Point mutations in a minibinder against a bacterial aldo/keto reductase family protein

Target sequence: MVQYPHFTAVQQELSVFWDGPEVLDLCAKDNLASLNRSPLAMGMLTGKFTNGSHLPDTDVRGAGHSWVRFFEIGKPRPEMLARVATIRDLLTSDGRTPAQGALGWLLARSPFTLPIPGFKSEAQVRDNLGALQFGPLSQHVVQEIEELLVESDTMLP

Starting binder sequence: NEKEKEEEIIAILFVEFFKKRFDRIKKNFKSPEQIKRFRKAFFSALKYYLEENGLPTDFLFFFF

A model of the two together, with the target as the first chain:
């Protein structure tokens, strides 16, 4: 199920690494909720991956989707790891975890965002709830993240 | 059992996340009909995601 009836919500991939300004503008214009898949960029924004990390090949089956954006043959792309490292201090401002910062970006990005983070463990879900306690990242932090990502990587669209 | 209790806790916490954000988003809607339609779509999405992950859905009615 990808779309909701009566055009009250739109489902899209959205994260600090995959912004969707056109869809978010539509949501603001028409008062639609943006249900956001992959808000943690397939886990990249949790900070758990390193250059030595390797996902099973089954995780990349059906490549041409979000997975290939962040991984090549089960290995995290070095440029994505560099982007995480570049913004990590901003994501973890005020004592947030990286995941909480990444969710805080979505909360700040638009008043219509509704992230769909992972929920396979109690620890993960409690960490996600903590993001709501911290609330949105400040606009200053959001702007710094955007500026750093533009400066460090002009090769990404 | 312990697995079923953990799954119930996970499901409840997941819905709590969505409910808190839902309550924040609905302040941006202009009409009760728009809120009603959004609530219906939101309930359907939550049920879908819980079922896809093998988590219980019985408690959703209590939250909405």
């Amino acid at each position: 199920m990808v779309q909701y009836p009566h055009f009250t919500a739109v489902q899209q991939e959205l994260s600090v690494f995959w912004d969707g300004p056109e869809v978010l503008d539509l949501c603001a214009k028409d008062n639609l909720a943006s249900l956001n898949r992959s808000p943690l960029a397939m886990g990249m924004l949790t900070g758990k991956f390193t250059n030595g990390s390797h996902l099973p090949d089954t995780d990349v089956r059906g490549a041409g989707h979000s997975w290939v954006r962040f991984f090549e043959i089960g290995k995290p792309r070095p440029e994505m790891l560099a982007r995480v490292a570049t913004i990590r201090d901003l994501l973890t401002s005020d004592g947030r975890t990286p995941a909480q910062g990444a969710l805080g970006w979505l909360l700040a990005r638009s008043p219509f965002t509704l992230p769909i983070p992972g929920f396979k463990s109690e620890a993960q879900v409690r960490d996600n709830l903590g993001a709501l306690q911290f609330g949105p990242l400040s606009q200053h932090v959001v702007q710094e993240i955007e500026e750093l990502l533009v400066e460090s990587d002009t090769m990404l669209p | 059992n312990e697995k079923e209790k953990e799954e119930e806790i996970i499901a409840i916490l997941f819905v709590e996340f969505f409910k808190k954000r839902f309550d924040r988003i609905k302040k941006n809607f202009k009409s009760p009909e728009q809120i009603k339609r959004f609530r219906k779509a939101f309930f359907s999405a939550l049920k879908y995601y819980l079922e896809e992950n093998g988590l219980p859905t019985d408690f959703l009615f209590f939250f909405f």

All complex structures and effects on binding described here are computed predictions, not measurements.

1. The mutation I25M is flagged as a predicted loss of affinity. Ile25, in the binder's first helix, rests against target Phe112 and Leu114. Methionine keeps both partners and also reaches target Pro111, so the contacts alone do not explain the loss. The branched, less flexible isoleucine may fit this hydrophobic patch at a lower cost in mobility. The starting sequence remains the working design.

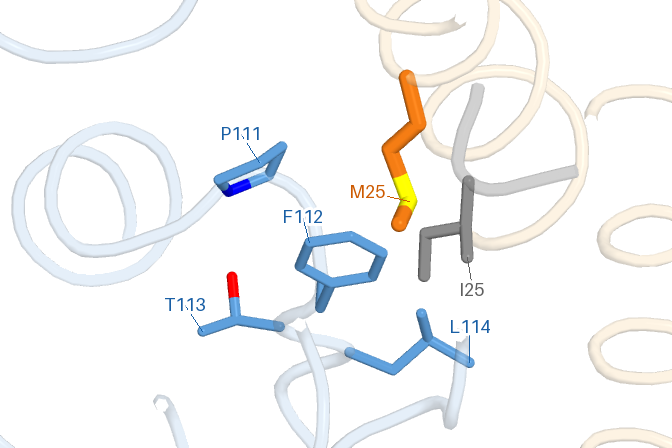
Close-up of I25M, with the old side chain gray, the new one orange, and target Pro111, Phe112, Thr113 and Leu114 blue. The close-ups each come from a single predicted structure, whose polar contacts are dashed; the discussion ignores those that don't recur across predictions.

2. With R21Y installed, the binder is predicted to be inferior. Arg21, in the first helix, lies against target Leu107 and Leu114 and hydrogen-bonds to the Ser110 backbone and to both the backbone and side chain of Thr113. Tyrosine gives up these bonds while adding contacts with target Pro115 and Leu132. Binder Arg24 picks up target Leu107 and Thr113, but binder Phe17 loses Leu132, suggesting that the new ring competes with a neighbor. The mutation is discarded.

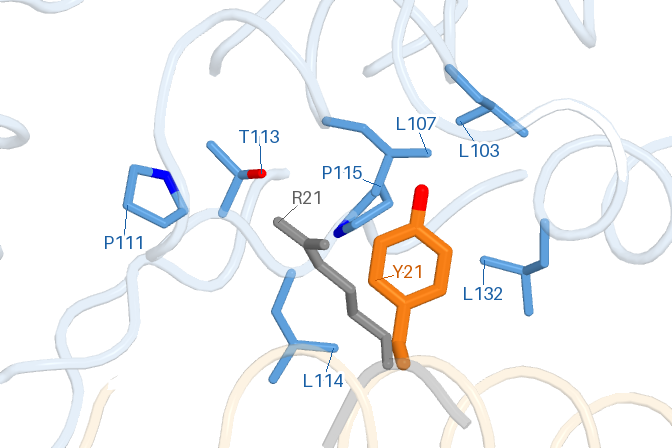
R21Y among target Leu107, Thr113, Leu114, Pro115 and Leu132.

3. If R24Q were made, predicted binding would be about the same. In this working design, Arg24 of the first helix has no lasting contact with the target, and glutamine only grazes target Leu132. There appears to be little to gain or lose in the exchange, and arginine stays.

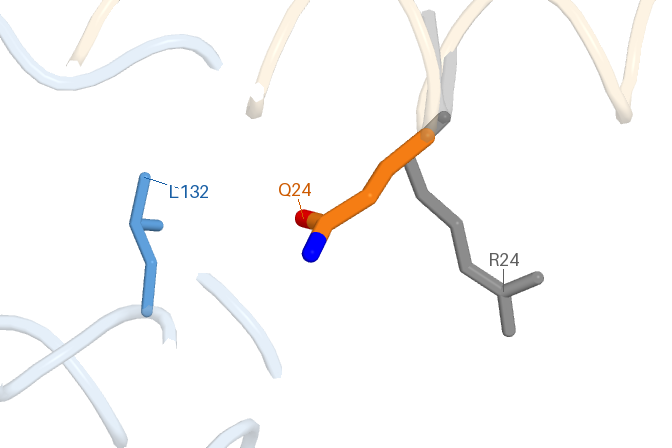
R24Q shown with target Leu132.

4. F17S registers as a loss of computed affinity. The ring of Phe17, in the first helix, touches target Pro117, Asn128, Leu129 and Leu132, whereas serine reaches only Leu129. Nearby contacts shift too, with binder Leu13 losing target Arg126 and Leu129 while gaining Glu122. A small polar side chain probably leaves this largely nonpolar site underfilled, and the working design keeps phenylalanine.

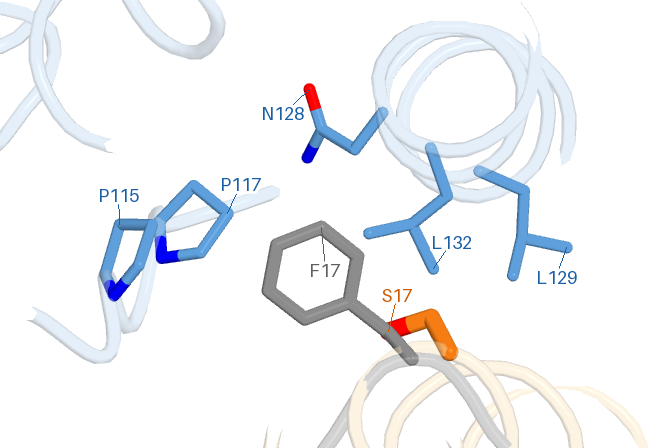
F17S beside target Pro117, Asn128, Leu129 and Leu132.

5. With F14Y in place, the variant is expected to be a weaker binder. Phe14 of the first helix sits against target Phe119. Tyrosine preserves that contact, touches target Pro117 and hydrogen-bonds to its backbone. The new bond may not repay the cost of stripping water from the hydroxyl, although the contacts themselves reveal no penalty. The variant is set aside.

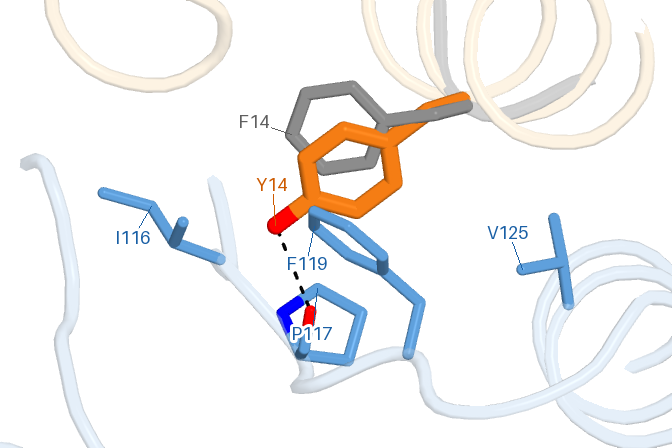
F14Y near target Ile116, Pro117, Phe119 and Val125.

6. Making R21S would, by prediction, improve binding. Serine retains only the contact with target Leu114, giving up arginine's contact with Leu107 and its hydrogen bonds to Ser110 and Thr113. However, binder Arg24, one helical turn away, now lies against target Leu107 and bonds to the backbone of Leu107 and Ser110. The likely explanation is that the small residue makes room for an arginine better placed to serve this site. R21S enters the working design.

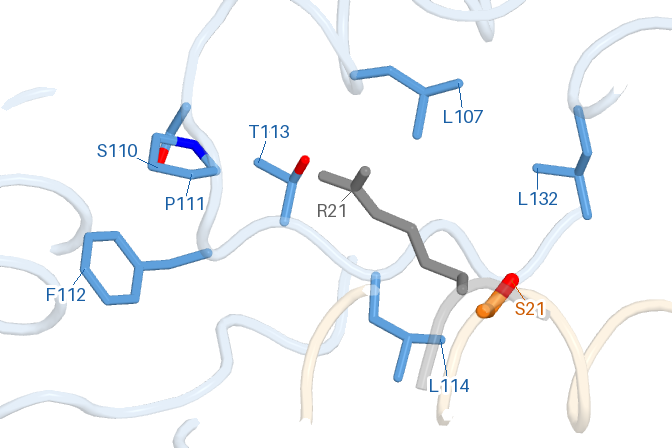
R21S with target Leu107, Ser110, Thr113 and Leu114.

7. R24N is flagged for a predicted drop in affinity. In the new working design, binder Arg24 hydrogen-bonds to the backbone of target Leu107, Ser110 and Thr113 and leans on Leu107 and Pro111. Asparagine makes no persistent contact, presumably because it is too short to reach those carbonyls. New contacts elsewhere, including binder Ile25 and Phe29 with target Ala33, evidently do not compensate. Arginine is retained.

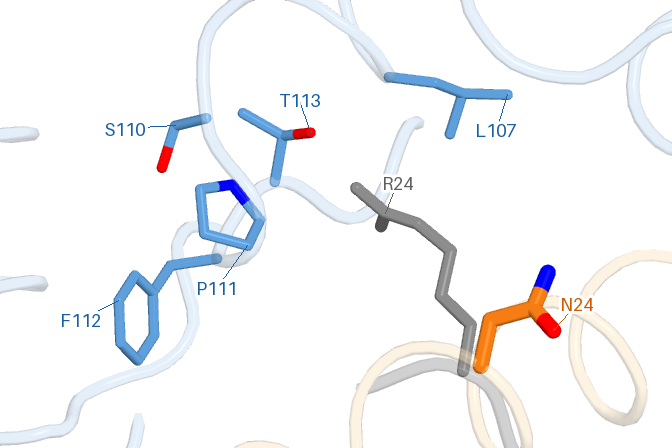
R24N alongside target Leu107, Ser110, Pro111 and Thr113.

8. With R24I installed, the model again gives an inferior binder. The isoleucine side chain cannot donate hydrogen bonds and merely brushes target Leu132, so arginine's bonds to the target backbone are lost. Since both a polar and a nonpolar replacement fall short, the position seems to need length and hydrogen-bond donors together once binder Ser21 is present. The working design is unchanged.

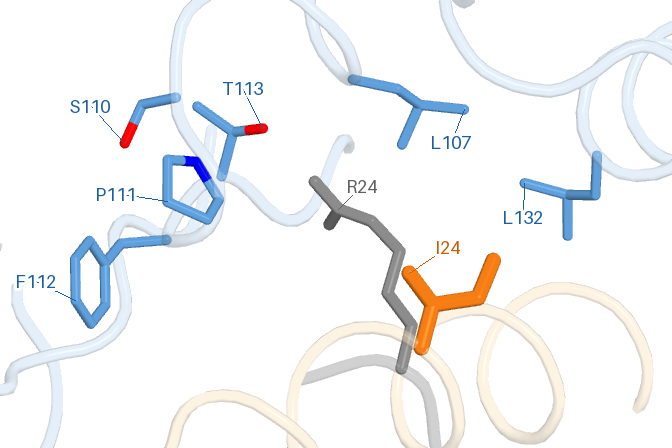
R24I with target Leu107, Ser110, Thr113 and Leu132.

9. If F14V were introduced, computed binding would be essentially untouched. Valine still meets target Phe119 and adds Val125. Around target Phe119, binder Phe17 and Phe18 come into contact while binder Asn53 and Leu55 withdraw. Together with the tyrosine variant, this suggests that nonpolar character matters more here than an aromatic ring. The mutation is not carried forward.

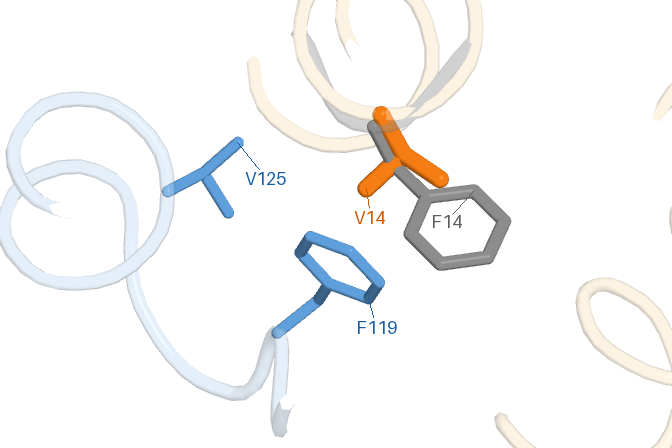
F14V next to target Phe119 and Val125.

10. A45V is flagged as a predicted gain in affinity. Ala45, in the binder's second helix, has no stable partner on the target. Valine lightly touches target Gln11 and Leu35, and binder Phe42 also settles against Leu35. The two extra methyl groups may fill a little spare room against the target's strands and help the neighboring ring to seat. A45V joins R21S in the working design.

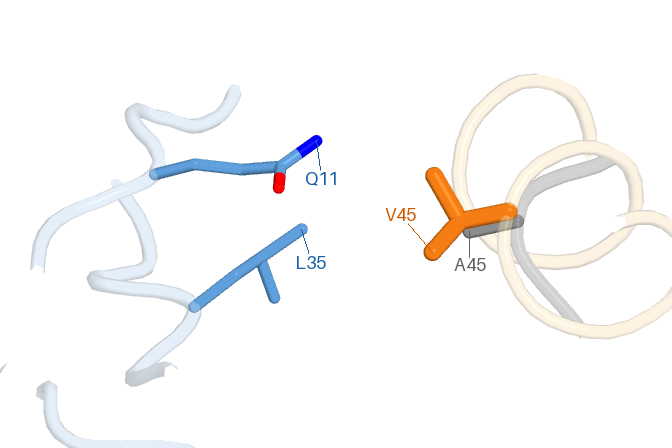
A45V shown with target Gln11 and Leu35.

11. Carrying I10K, the variant is expected to bind less well. Ile10, early in the first helix, contacts target Ser121 and Glu122. Lysine keeps both and adds a hydrogen bond to the backbone of target Lys120, while binder Tyr49 loses target Phe119. No salt bridge to Glu122 appears, so the new charge may be poorly compensated where a compact hydrophobic group sat before. Isoleucine stays.

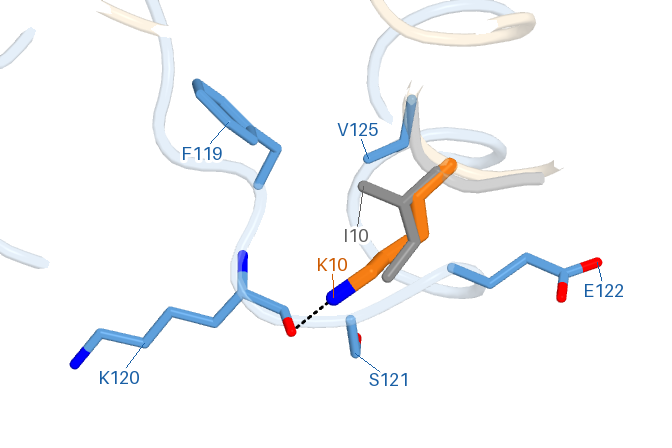
I10K near target Phe119, Lys120, Ser121 and Glu122.

12. If K30Q were made, binding would be expected to hold roughly level. Lys30 lies in the loop between the binder's helices and only skims target Asn31, as does glutamine. The charge seems to contribute little at this peripheral position, and the mutation is not adopted.

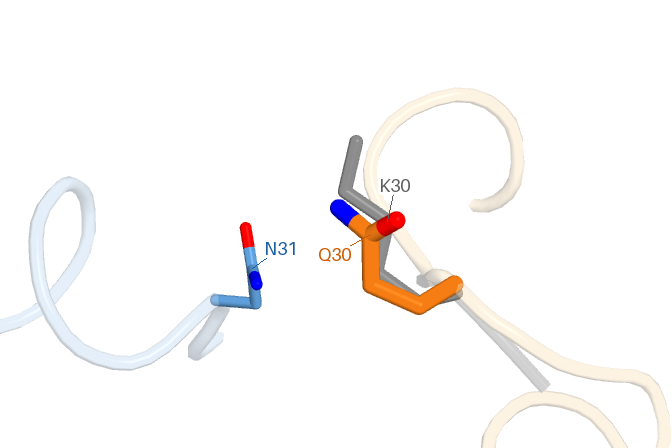
K30Q beside target Asn31.

13. Q34R registers as a gain in computed affinity. In the working design, Gln34 near the start of the second helix makes only glancing contact with target Thr8. Arginine rests against Thr8 and Asn31 and hydrogen-bonds to both the backbone and side chain of target Asn31. Binder Lys30 also gains a bond to that asparagine through its own backbone. Greater reach and additional donors probably secure this edge of the interface, and Q34R is carried forward with R21S+A45V.

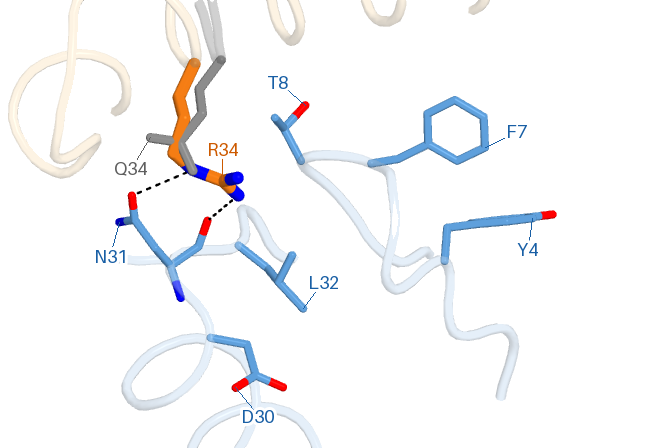
Q34R among target Phe7, Thr8, Asp30 and Asn31.

14. With I25M installed in this updated working design, the prediction is a poorer binder. Binder Ile25 now contacts target Ala33, Phe112, Thr113 and Leu114. Methionine loses Thr113 and, among other shifts, binder Arg24 loses its bond to the target Ser110 backbone. A loss in two backgrounds strengthens the inference that isoleucine's shape suits this patch, and it is kept.

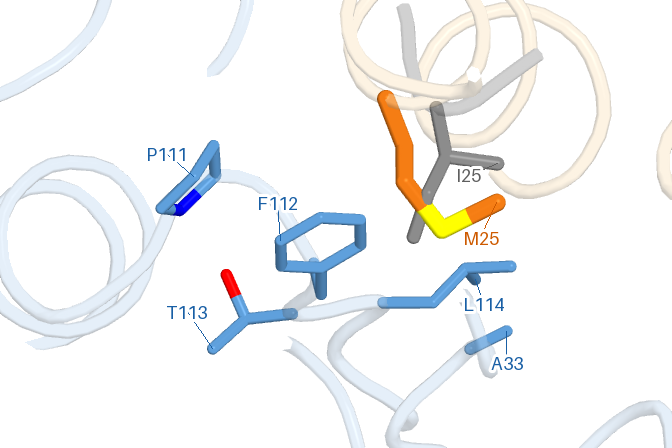
I25M with target Ala33, Phe112, Thr113 and Leu114.

15. If the reversion S21R were made, predicted binding would be severely compromised. Where serine touches only target Leu114, arginine recovers its contact with Leu107 and its hydrogen bonds to Ser110 and Thr113. At the same time, binder Arg24 loses both its packing and its backbone bond with target Leu107, and binder Lys20 loses target Leu129. The two arginines appear to compete for one site, so a residue that looks well connected on its own can still cost the interface as a whole. Serine remains.

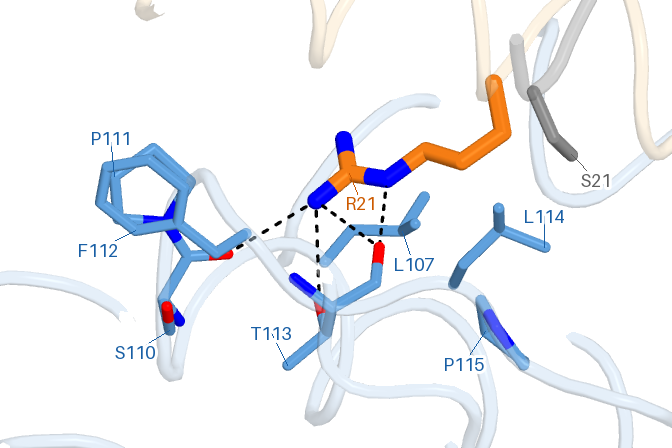
S21R alongside target Leu107, Ser110, Thr113 and Leu114.

16. I9T is marked as neutral for predicted affinity. Ile9 of the first helix lies against target Glu122, and threonine does the same. Both side chains branch at the beta carbon, and this contact with a charged residue apparently does not require a fully hydrophobic partner. The working design keeps isoleucine.

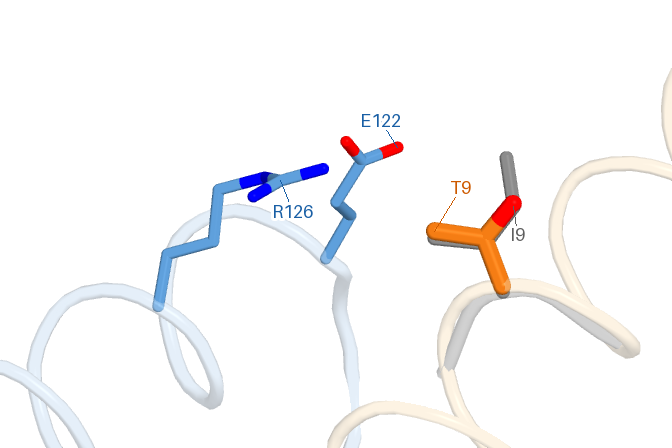
I9T near target Glu122 and Arg126.

17. With F17Y in place, the binder is modeled as inferior. Tyrosine retains phenylalanine's contacts with target Pro117, Asn128, Leu129 and Leu132, and also touches Pro115 and bonds to its backbone. Elsewhere, the gains include a salt bridge from binder Glu52 to target Arg37, but binder Asn28 and Lys30 lose their backbone bonds to target Asn31, and binder Phe29 leaves target Thr8. Accommodating the hydroxyl may shift the binder at the expense of its loop region. The variant is discarded.

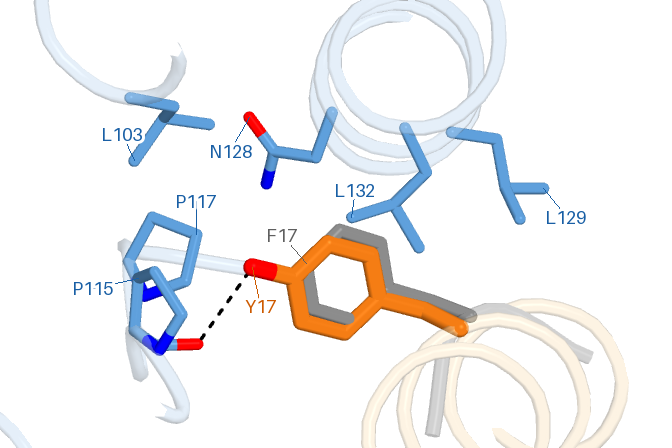
F17Y among target Pro115, Pro117, Asn128, Leu129 and Leu132.

18. Making K20E would leave computed binding much as it is. Lys20 of the first helix lies along target Leu129 and Leu132. Glutamate keeps Leu132 and trades the Leu129 contact for a hydrogen bond to target Gln133. The changes plausibly offset one another despite the reversal of charge, and lysine is retained.

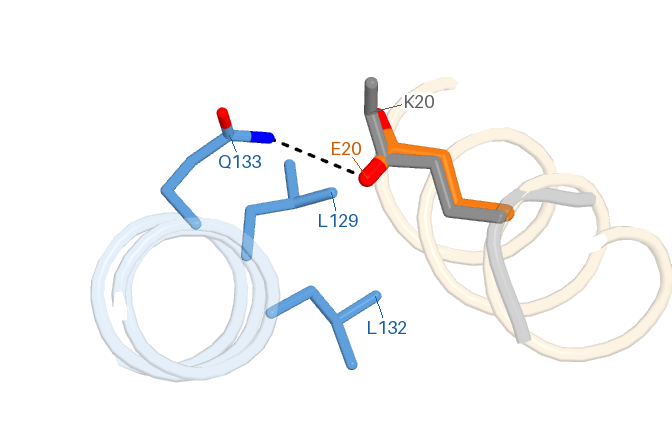
K20E with target Leu129, Leu132 and Gln133.

The best design is R21S+Q34R+A45V. It is predicted to bind far better than the starting sequence, and its interface is modeled with confidence.

Final binder sequence: NEKEKEEEIIAILFVEFFKKSFDRIKKNFKSPERIKRFRKAFFSVLKYYLEENGLPTDFLFFFF

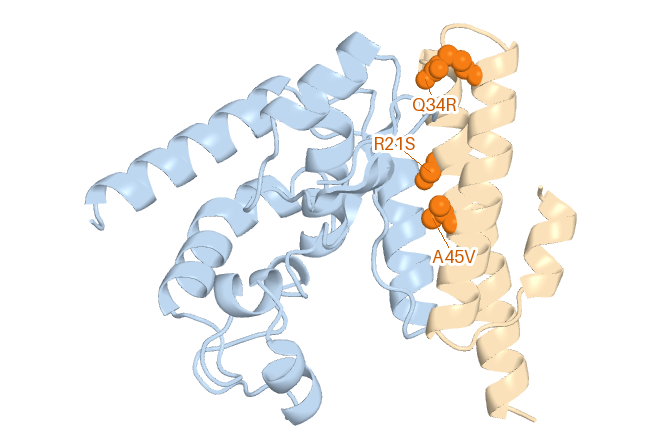
The whole final complex, with the target pale blue, the binder pale orange, and the side chains of R21S+Q34R+A45V as orange spheres.

For this target, the predictions favor a broad hydrophobic face supported by well-placed hydrogen bonds. On the binder's first helix, Ile10, Leu13, Phe14, Phe17, Phe18 and Ile25 cover the target loop from Phe112 to Ser121 and the helix that follows it. Among the residues tried, phenylalanine is preferred at binder position 17 and isoleucine at 10 and 25, while position 14 accepts phenylalanine or valine. On the second helix, Phe38, Phe42 and Val45 gather around target Leu35, with valine favored over alanine at 45.

The favored polar anchors are two binder arginines. Arg24 reaches the backbone of target Leu107, Ser110 and Thr113 when a small residue, here serine, occupies binder position 21, and Arg34 engages target Thr8 and Asn31. Binder positions 9, 20 and 30 tolerate the one substitution tried at each.

The predictions disfavor bulky arginine or tyrosine at binder position 21, shorter replacements for an engaged Arg24, methionine at 25, lysine at 10, serine at 17, and tyrosine at 14 or 17. Several of these mutations add a hydrogen bond yet lower predicted affinity, so each new contact is best judged together with what happens to the rest of the interface.